A binder to this site on TusB, a sulfurtransferase complex subunit from Oceanospirillaceae, faced a surface on which hydrophobic side chains lay among acidic ones. It had to cover the former without leaving the carboxylates short of polar partners. Structures and outcomes here were computed rather than measured, with every statement about binding drawn from a predicted interface.

Target sequence: MIVHTLFSDSPDTLSQVVAALLPGDVVLLAGDGCYQNARAKQVTPDADLFMLIEDARVRGVNDATARLISDTEWVTLTAESQQVMSWF

Starting nanobody: QVQLVEYGGGSVQAGGYLRLSCVASGSIESFFKMGWYRQAPGKERELVASITLGGRTNYADSVKGRFTISRDNAKNTVYLQMNSLKPEDTAVYYCAASKSYYGPYDYWGQGTQVTVSS

Modelled complex:
Amino acid sequence: MIVHTLFSDSPDTLSQVVAALLPGDVVLLAGDGCYQNARAKQVTPDADLFMLIEDARVRGVNDATARLISDTEWVTLTAESQQVMSWF
Amino acid sequence: QVQLVEYGGGSVQAGGYLRLSCVASGSIESFFKMGWYRQAPGKERELVASITLGGRTNYADSVKGRFTISRDNAKNTVYLQMNSLKPEDTAVYYCAASKSYYGPYDYWGQGTQVTVSS
Repeated sequence: MIVHTLFSDSPDTLSQVVAALLPGDVVLLAGDGCYQNARAKQVTPDADLFMLIEDARVRGVNDATARLISDTEWVTLTAESQQVMSWF
Repeated sequence: QVQLVEYGGGSVQAGGYLRLSCVASGSIESFFKMGWYRQAPGKERELVASITLGGRTNYADSVKGRFTISRDNAKNTVYLQMNSLKPEDTAVYYCAASKSYYGPYDYWGQGTQVTVSS
């Protein structure tokens, strides 16, 4: 089970994440990836979609369809995953 | 100290419905997973339904289409709507929760009896 961390606001990068998703994988929006909040929800209906609270806050992303998580929850999520993939 | 307390168990005739709730107290943090397990006499405890913090659900085949799990993350509460109940659904139902997304359930309720009469 993989945590896919999307740092990019590029739709092409989001498409690559979608293509790599397996059952039980999670998508996490971080950095500029927070701008893809609504788009990611539409294209990852079978995966849990999270977003870092602080990254969203500093970018003014207020319409969160992704579930907001803290830095502590981020550490727990990634520490317990089999692999973390970062997408830029 | 986290406590899970189940509510809503009882006796009902086949074809009836019940709604279970489970309230988690003693933690202000969200649980990545919450769920319901059941154990009938002479059987092993089995997963009935689970729901993640992100809203993903999973159901045992025997209850799919009849049971619905939901949660209120602000209240750390999980619900199980049980429709079209069958005598085979008779069991003690346990609420479970985990602060781990991929780890085991670490917190368990004491259970509530559900009895379905034919």

Numbering ran sequentially along each chain, not by an antibody scheme. Every replacement was made in the nanobody, on the best design so far, called the template.

The first variant changed Leu53 to Ile and Gly55 to Asp in CDR2, and Tyr102 to Val in CDR3, and predicted affinity rose. Ile53 kept leucine's packing against target Phe50 and Arg67, while position 55 still only grazed target Asp48. Val102 gave up tyrosine's contacts with target Gly24 and Ser81, but its backbone and that of binder Tyr101 now hydrogen-bonded to target Glu80. Better seating of CDR3 may explain the gain, and all three replacements entered the template.

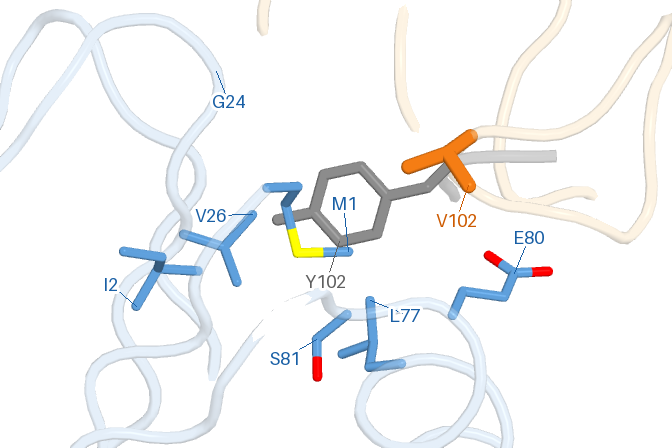
Tyr102 to Val near target Met1, Gly24 and Glu80, with the old side chain gray, the new one orange and target residues blue. In every panel, a dashed line is a polar contact in that particular model; the text counts only contacts that most of the models share.

With Tyr101 to Asp and Val102 to Tyr in CDR3, predicted binding was far weaker. No reliable pose emerged. Tyr101 had lain against target Met1, Val26, Phe50 and Leu77 while hydrogen-bonding to Asp48. Aspartate would cover little of that surface and bring negative charge near the target's acids.

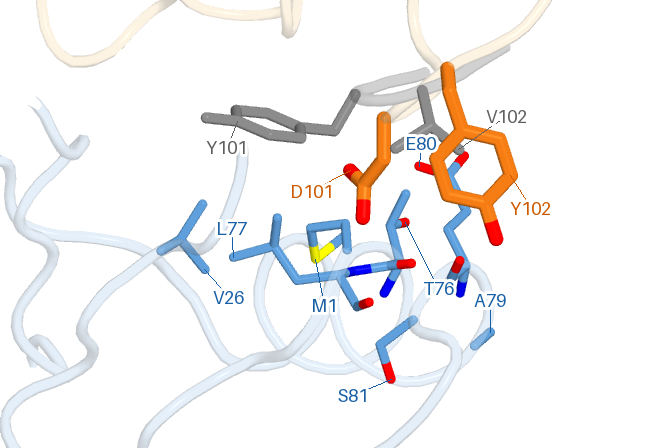
Tyr101 to Asp and Val102 to Tyr on the template's pose, near target Met1, Val26, Leu77 and Glu80.

Ile53 to Leu with Val102 to Ser came out behind in the prediction. Leucine touched the same target residues as isoleucine. Serine added a hydrogen bond to target Glu80 but lost valine's packing there and on target Met1, suggesting that the polar bond did not repay the lost cover.

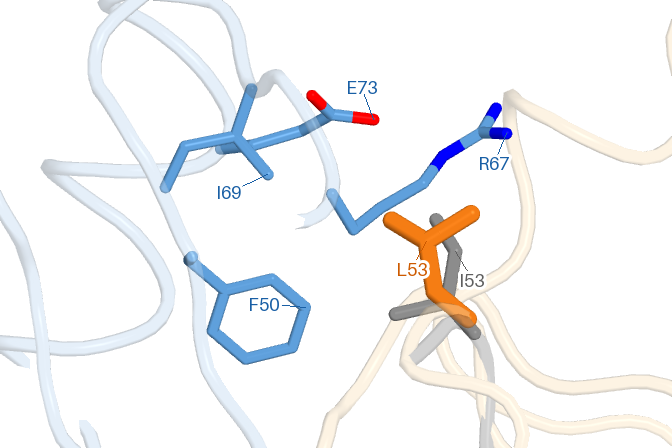
Ile53 to Leu beside target Phe50, Arg67 and Ile69.

Arg56 to His in CDR2, Ser100 to Arg in CDR3 and Tyr101 to Trp together sent predicted affinity sharply down. The binder could not be placed with confidence. Ser100 had hydrogen-bonded to target Glu80, and Arg56 and Tyr101 to target Asp48, so the replacements may have disturbed both acidic anchors.

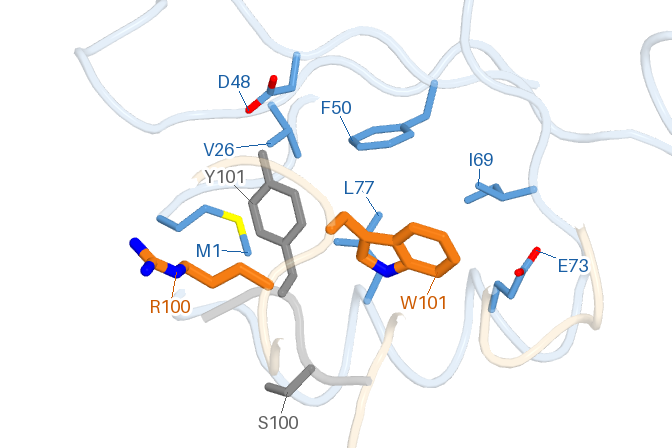
Tyr101 to Trp and Ser100 to Arg, with target Val26, Asp48, Phe50 and Leu77.

A variant carrying Phe32 to Gln in CDR1, Ile53 to Glu and Tyr101 to Lys fell far behind in the prediction. Its pose was uncertain. Phe32 had rested on the target helix at Glu73, Thr76 and Leu77, and making all three packing residues polar probably stripped away too much hydrophobic contact.

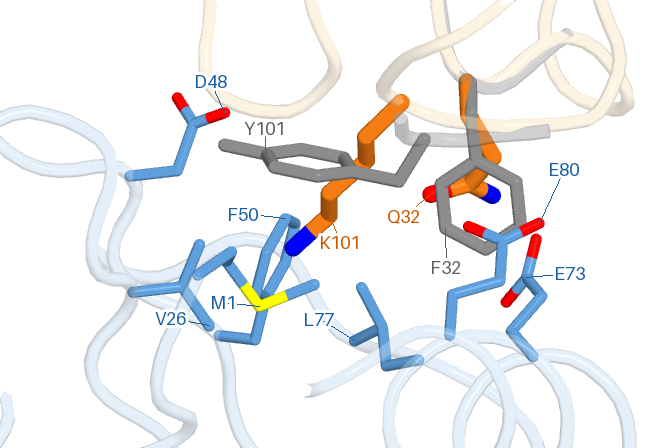
Tyr101 to Lys and Phe32 to Gln on the template's pose, near target Asp48, Phe50, Glu73 and Leu77.

When Ser30 to Lys in CDR1 accompanied Thr52 to His in CDR2, predicted binding weakened greatly. Position 30 was peripheral before and after. Thr52 had packed against target Asp48 and hydrogen-bonded to it, whereas histidine merely brushed it. The small hydroxyl probably reached the carboxylate at an angle the larger ring could not match.

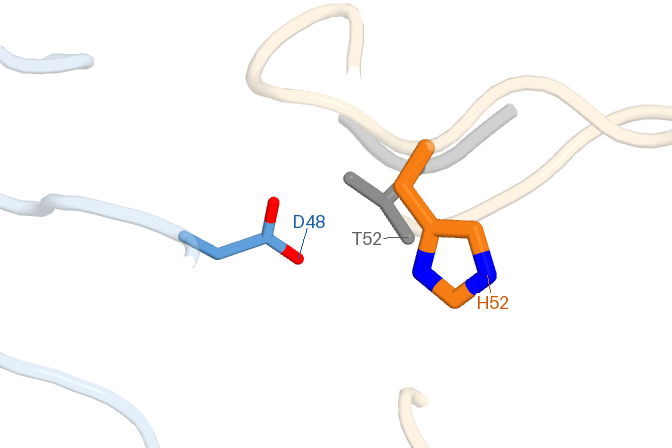
Thr52 to His beside target Asp48.

Phe32 to Ser plus Tyr101 to Pro brought a steep fall in predicted affinity. No dependable pose was found. Both rings that had covered target Leu77 were gone, and proline also lacks the backbone NH needed to donate a hydrogen bond to target Glu80.

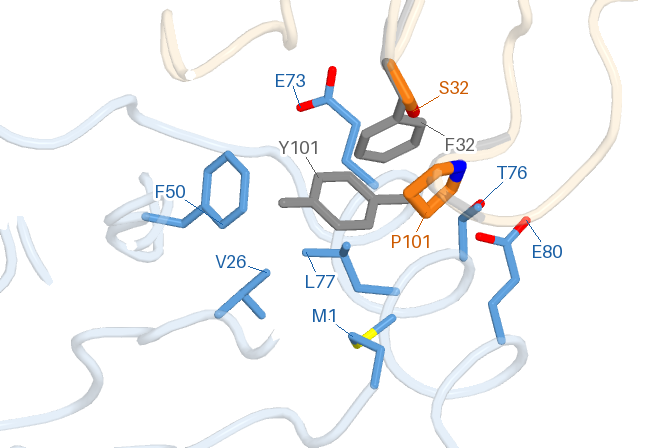
Tyr101 to Pro and Phe32 to Ser on the template's pose, near target Val26, Leu77 and Glu80.

Phe32 to Met, paired with Lys99 to His in CDR3, came out ahead in the prediction. Methionine stayed on target Thr76 and Leu77 but left Glu73, and position 99 remained in only glancing contact with target Thr76. A flexible nonpolar chain may suit the helix surface, though the contacts did not explain the gain. Both replacements were carried forward.

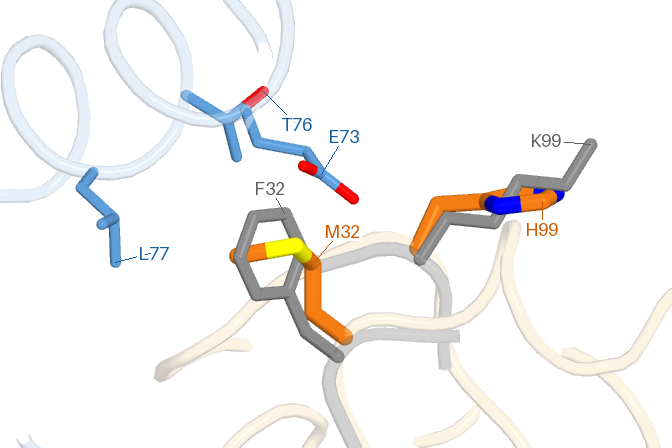
Phe32 to Met and Lys99 to His by target Glu73, Thr76 and Leu77.

Predicted binding was much weaker after Thr52 to Trp, Ile53 to Leu and Tyr101 to Ile. The model settled on no clear pose. The hydroxyl groups of Thr52 and Tyr101, both apparent partners of target Asp48, had been removed, and added hydrophobicity presumably could not substitute for them.

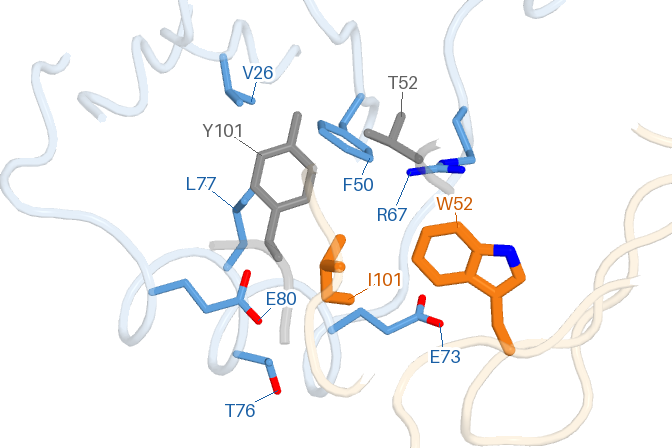
Tyr101 to Ile and Thr52 to Trp, with target Val26, Phe50, Leu77 and Glu80.

The combination of Met32 to Phe, Tyr101 to Arg and Val102 to His lowered predicted affinity greatly. The pose shifted. Phe32 still packed on the helix, and Arg101 formed a salt bridge with target Asp48, but it left target Val26, Phe50 and Leu77. His102 made no lasting contact, and binder Thr52 lost its hydrogen bond. Charge pairing apparently could not make up for these losses.

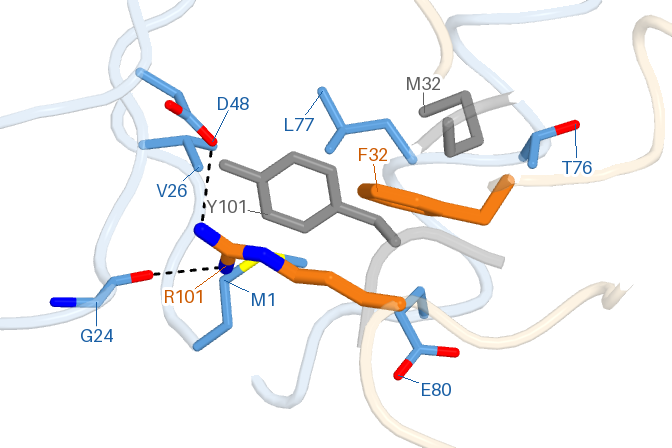
Tyr101 to Arg and Met32 to Phe, with target Val26, Asp48, Leu77 and Glu80.

Asp55 to Ser with Tyr101 to Leu finished far behind in the prediction. No trustworthy pose resulted. Asp55 had hardly met the target, making the tyrosine the likelier loss: leucine is hydrophobic but shorter, and offers no hydroxyl to target Asp48.

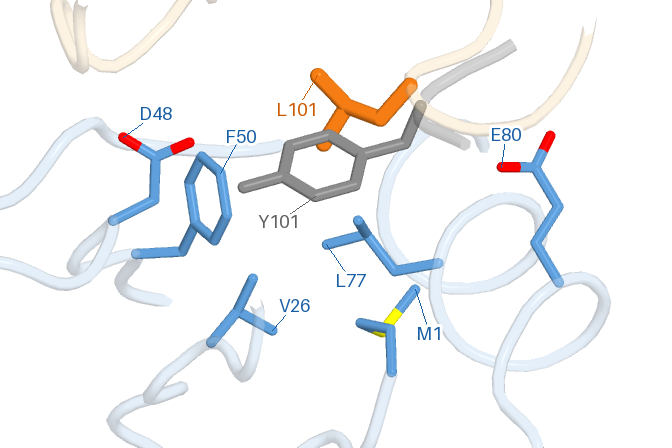
Tyr101 to Leu on the template's pose, among target Val26, Asp48, Phe50 and Leu77.

For Arg56 to Tyr, Tyr101 to Gln and Val102 to Ala, predicted affinity dropped a long way. The placement was unresolved. Arg56 had hydrogen-bonded to the backbone of target Asp46, which tyrosine might not reach, while glutamine and alanine offered less nonpolar surface to target Met1 and its neighbors.

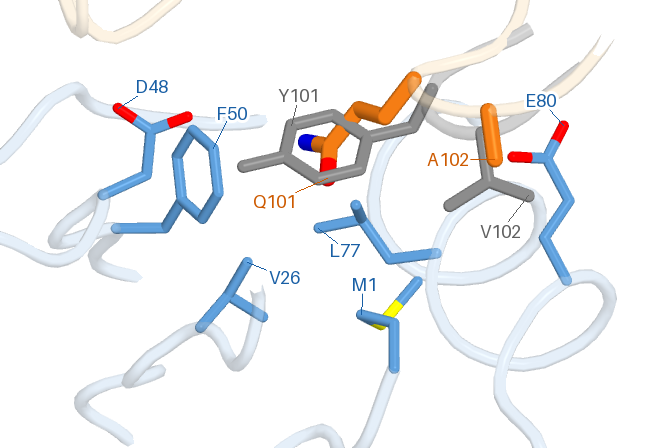
Tyr101 to Gln and Val102 to Ala on the template's pose, near target Met1, Asp48 and Glu80.

Ile53 to Val and Asp55 to Gly made predicted binding far weaker. Valine still packed on target Phe50 and Arg67, and glycine, like aspartate, only skimmed target Asp48. Binder Met32 lost target Thr76, but the contacts did not account for so large a drop.

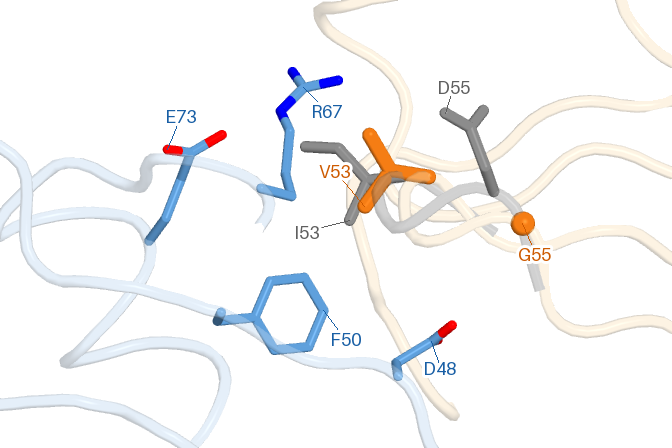
Ile53 to Val and Asp55 to Gly, with target Asp48, Phe50 and Arg67.

With Phe31 to Leu in CDR1 and Val102 to Leu, predicted affinity rose. Neither residue at position 31 held a steady contact. Leu102 kept the packing on target Met1 and the backbone hydrogen bond to Glu80, though it no longer packed on that glutamate. Contacts were lost elsewhere, including binder Glu29's salt bridge to target Arg67 and Tyr101's packing on target Phe50, so the gain had no evident cause. This variant became the template.

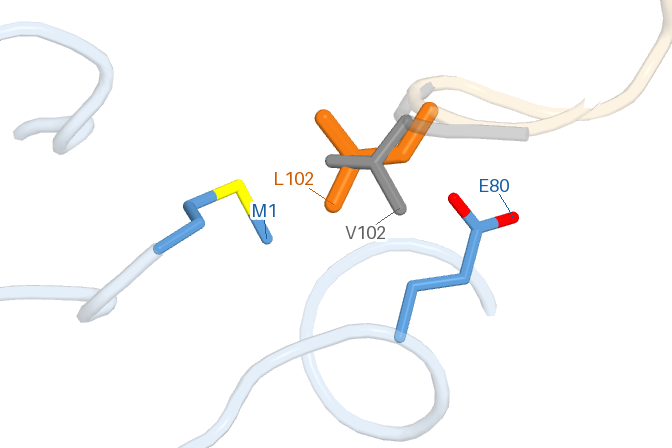
Val102 to Leu beside target Met1 and Glu80.

Ile53 to Ser together with Ser100 to His came out far behind in the prediction. Histidine preserved the hydrogen bond to target Glu80 and added packing. Serine, however, touched target Arg67 and no longer Phe50, suggesting that the aromatic ring needed a nonpolar partner at this position.

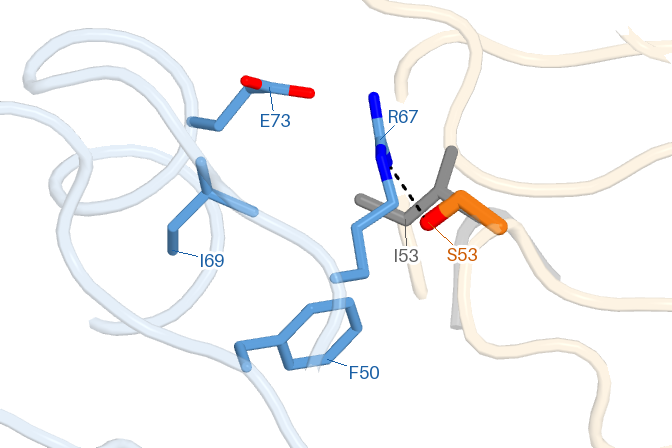
Ile53 to Ser near target Phe50, Arg67 and Ile69.

Met32 to Tyr and Tyr101 to Trp, with Gly103 to Pro in CDR3, left predicted binding much weaker. No convincing pose remained. Tryptophan again removed the hydroxyl facing target Asp48. Tyr32 added bulk against the helix, and proline may have stiffened the loop where glycine had sat near target Glu80.

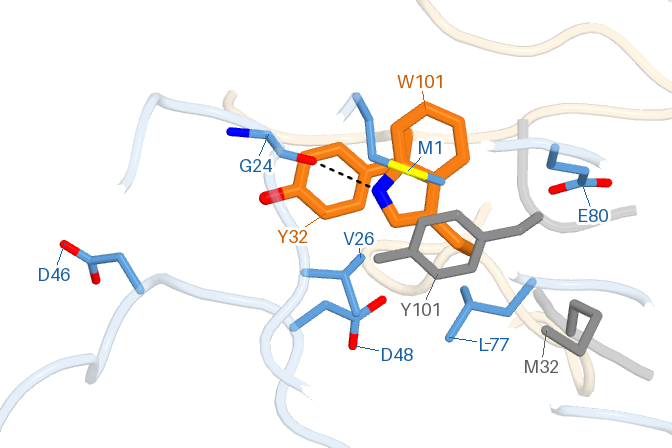
Tyr101 to Trp and Met32 to Tyr, with target Val26, Asp48, Leu77 and Glu80.

The best design was the template carrying Leu31, Met32, Ile53, Asp55, His99 and Leu102. Its modelled interface was confident, and its predicted binding was far stronger than the starting nanobody's.

Final sequence: QVQLVEYGGGSVQAGGYLRLSCVASGSIESLMKMGWYRQAPGKERELVASITIGDRTNYADSVKGRFTISRDNAKNTVYLQMNSLKPEDTAVYYCAASHSYLGPYDYWGQGTQVTVSS

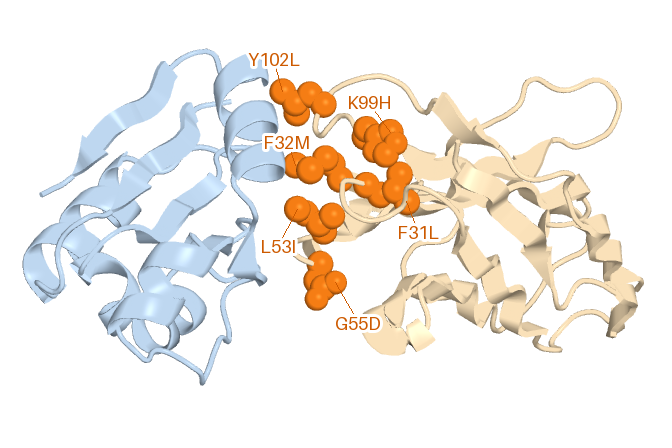
The final complex, with the target pale blue, the binder pale orange and side chains that differ from the start as orange spheres.

The predictions favored a binder that combined hydrophobic cover with hydrogen bonds to the target's acids. Tyr101 did both, lying on target Met1, Val26 and Leu77 while bonding to Asp48 and, through its backbone, Glu80. Target Asp48 was also held by the small hydroxyl of binder Thr52 and the backbone of Arg56, and target Glu80 by binder Ser100 and the backbone of position 102. Around these, the predictions favored medium-sized nonpolar side chains: methionine at 32 on the target helix, isoleucine at 53 on target Phe50, and leucine or valine at 102 on target Met1.

They disfavored any replacement tried for Tyr101, bulky rings at 52, shorter or polar side chains at 53, and trading nonpolar cover for an extra hydrogen bond or salt bridge. Since replacements always came in groups, each of these preferences remained an inference.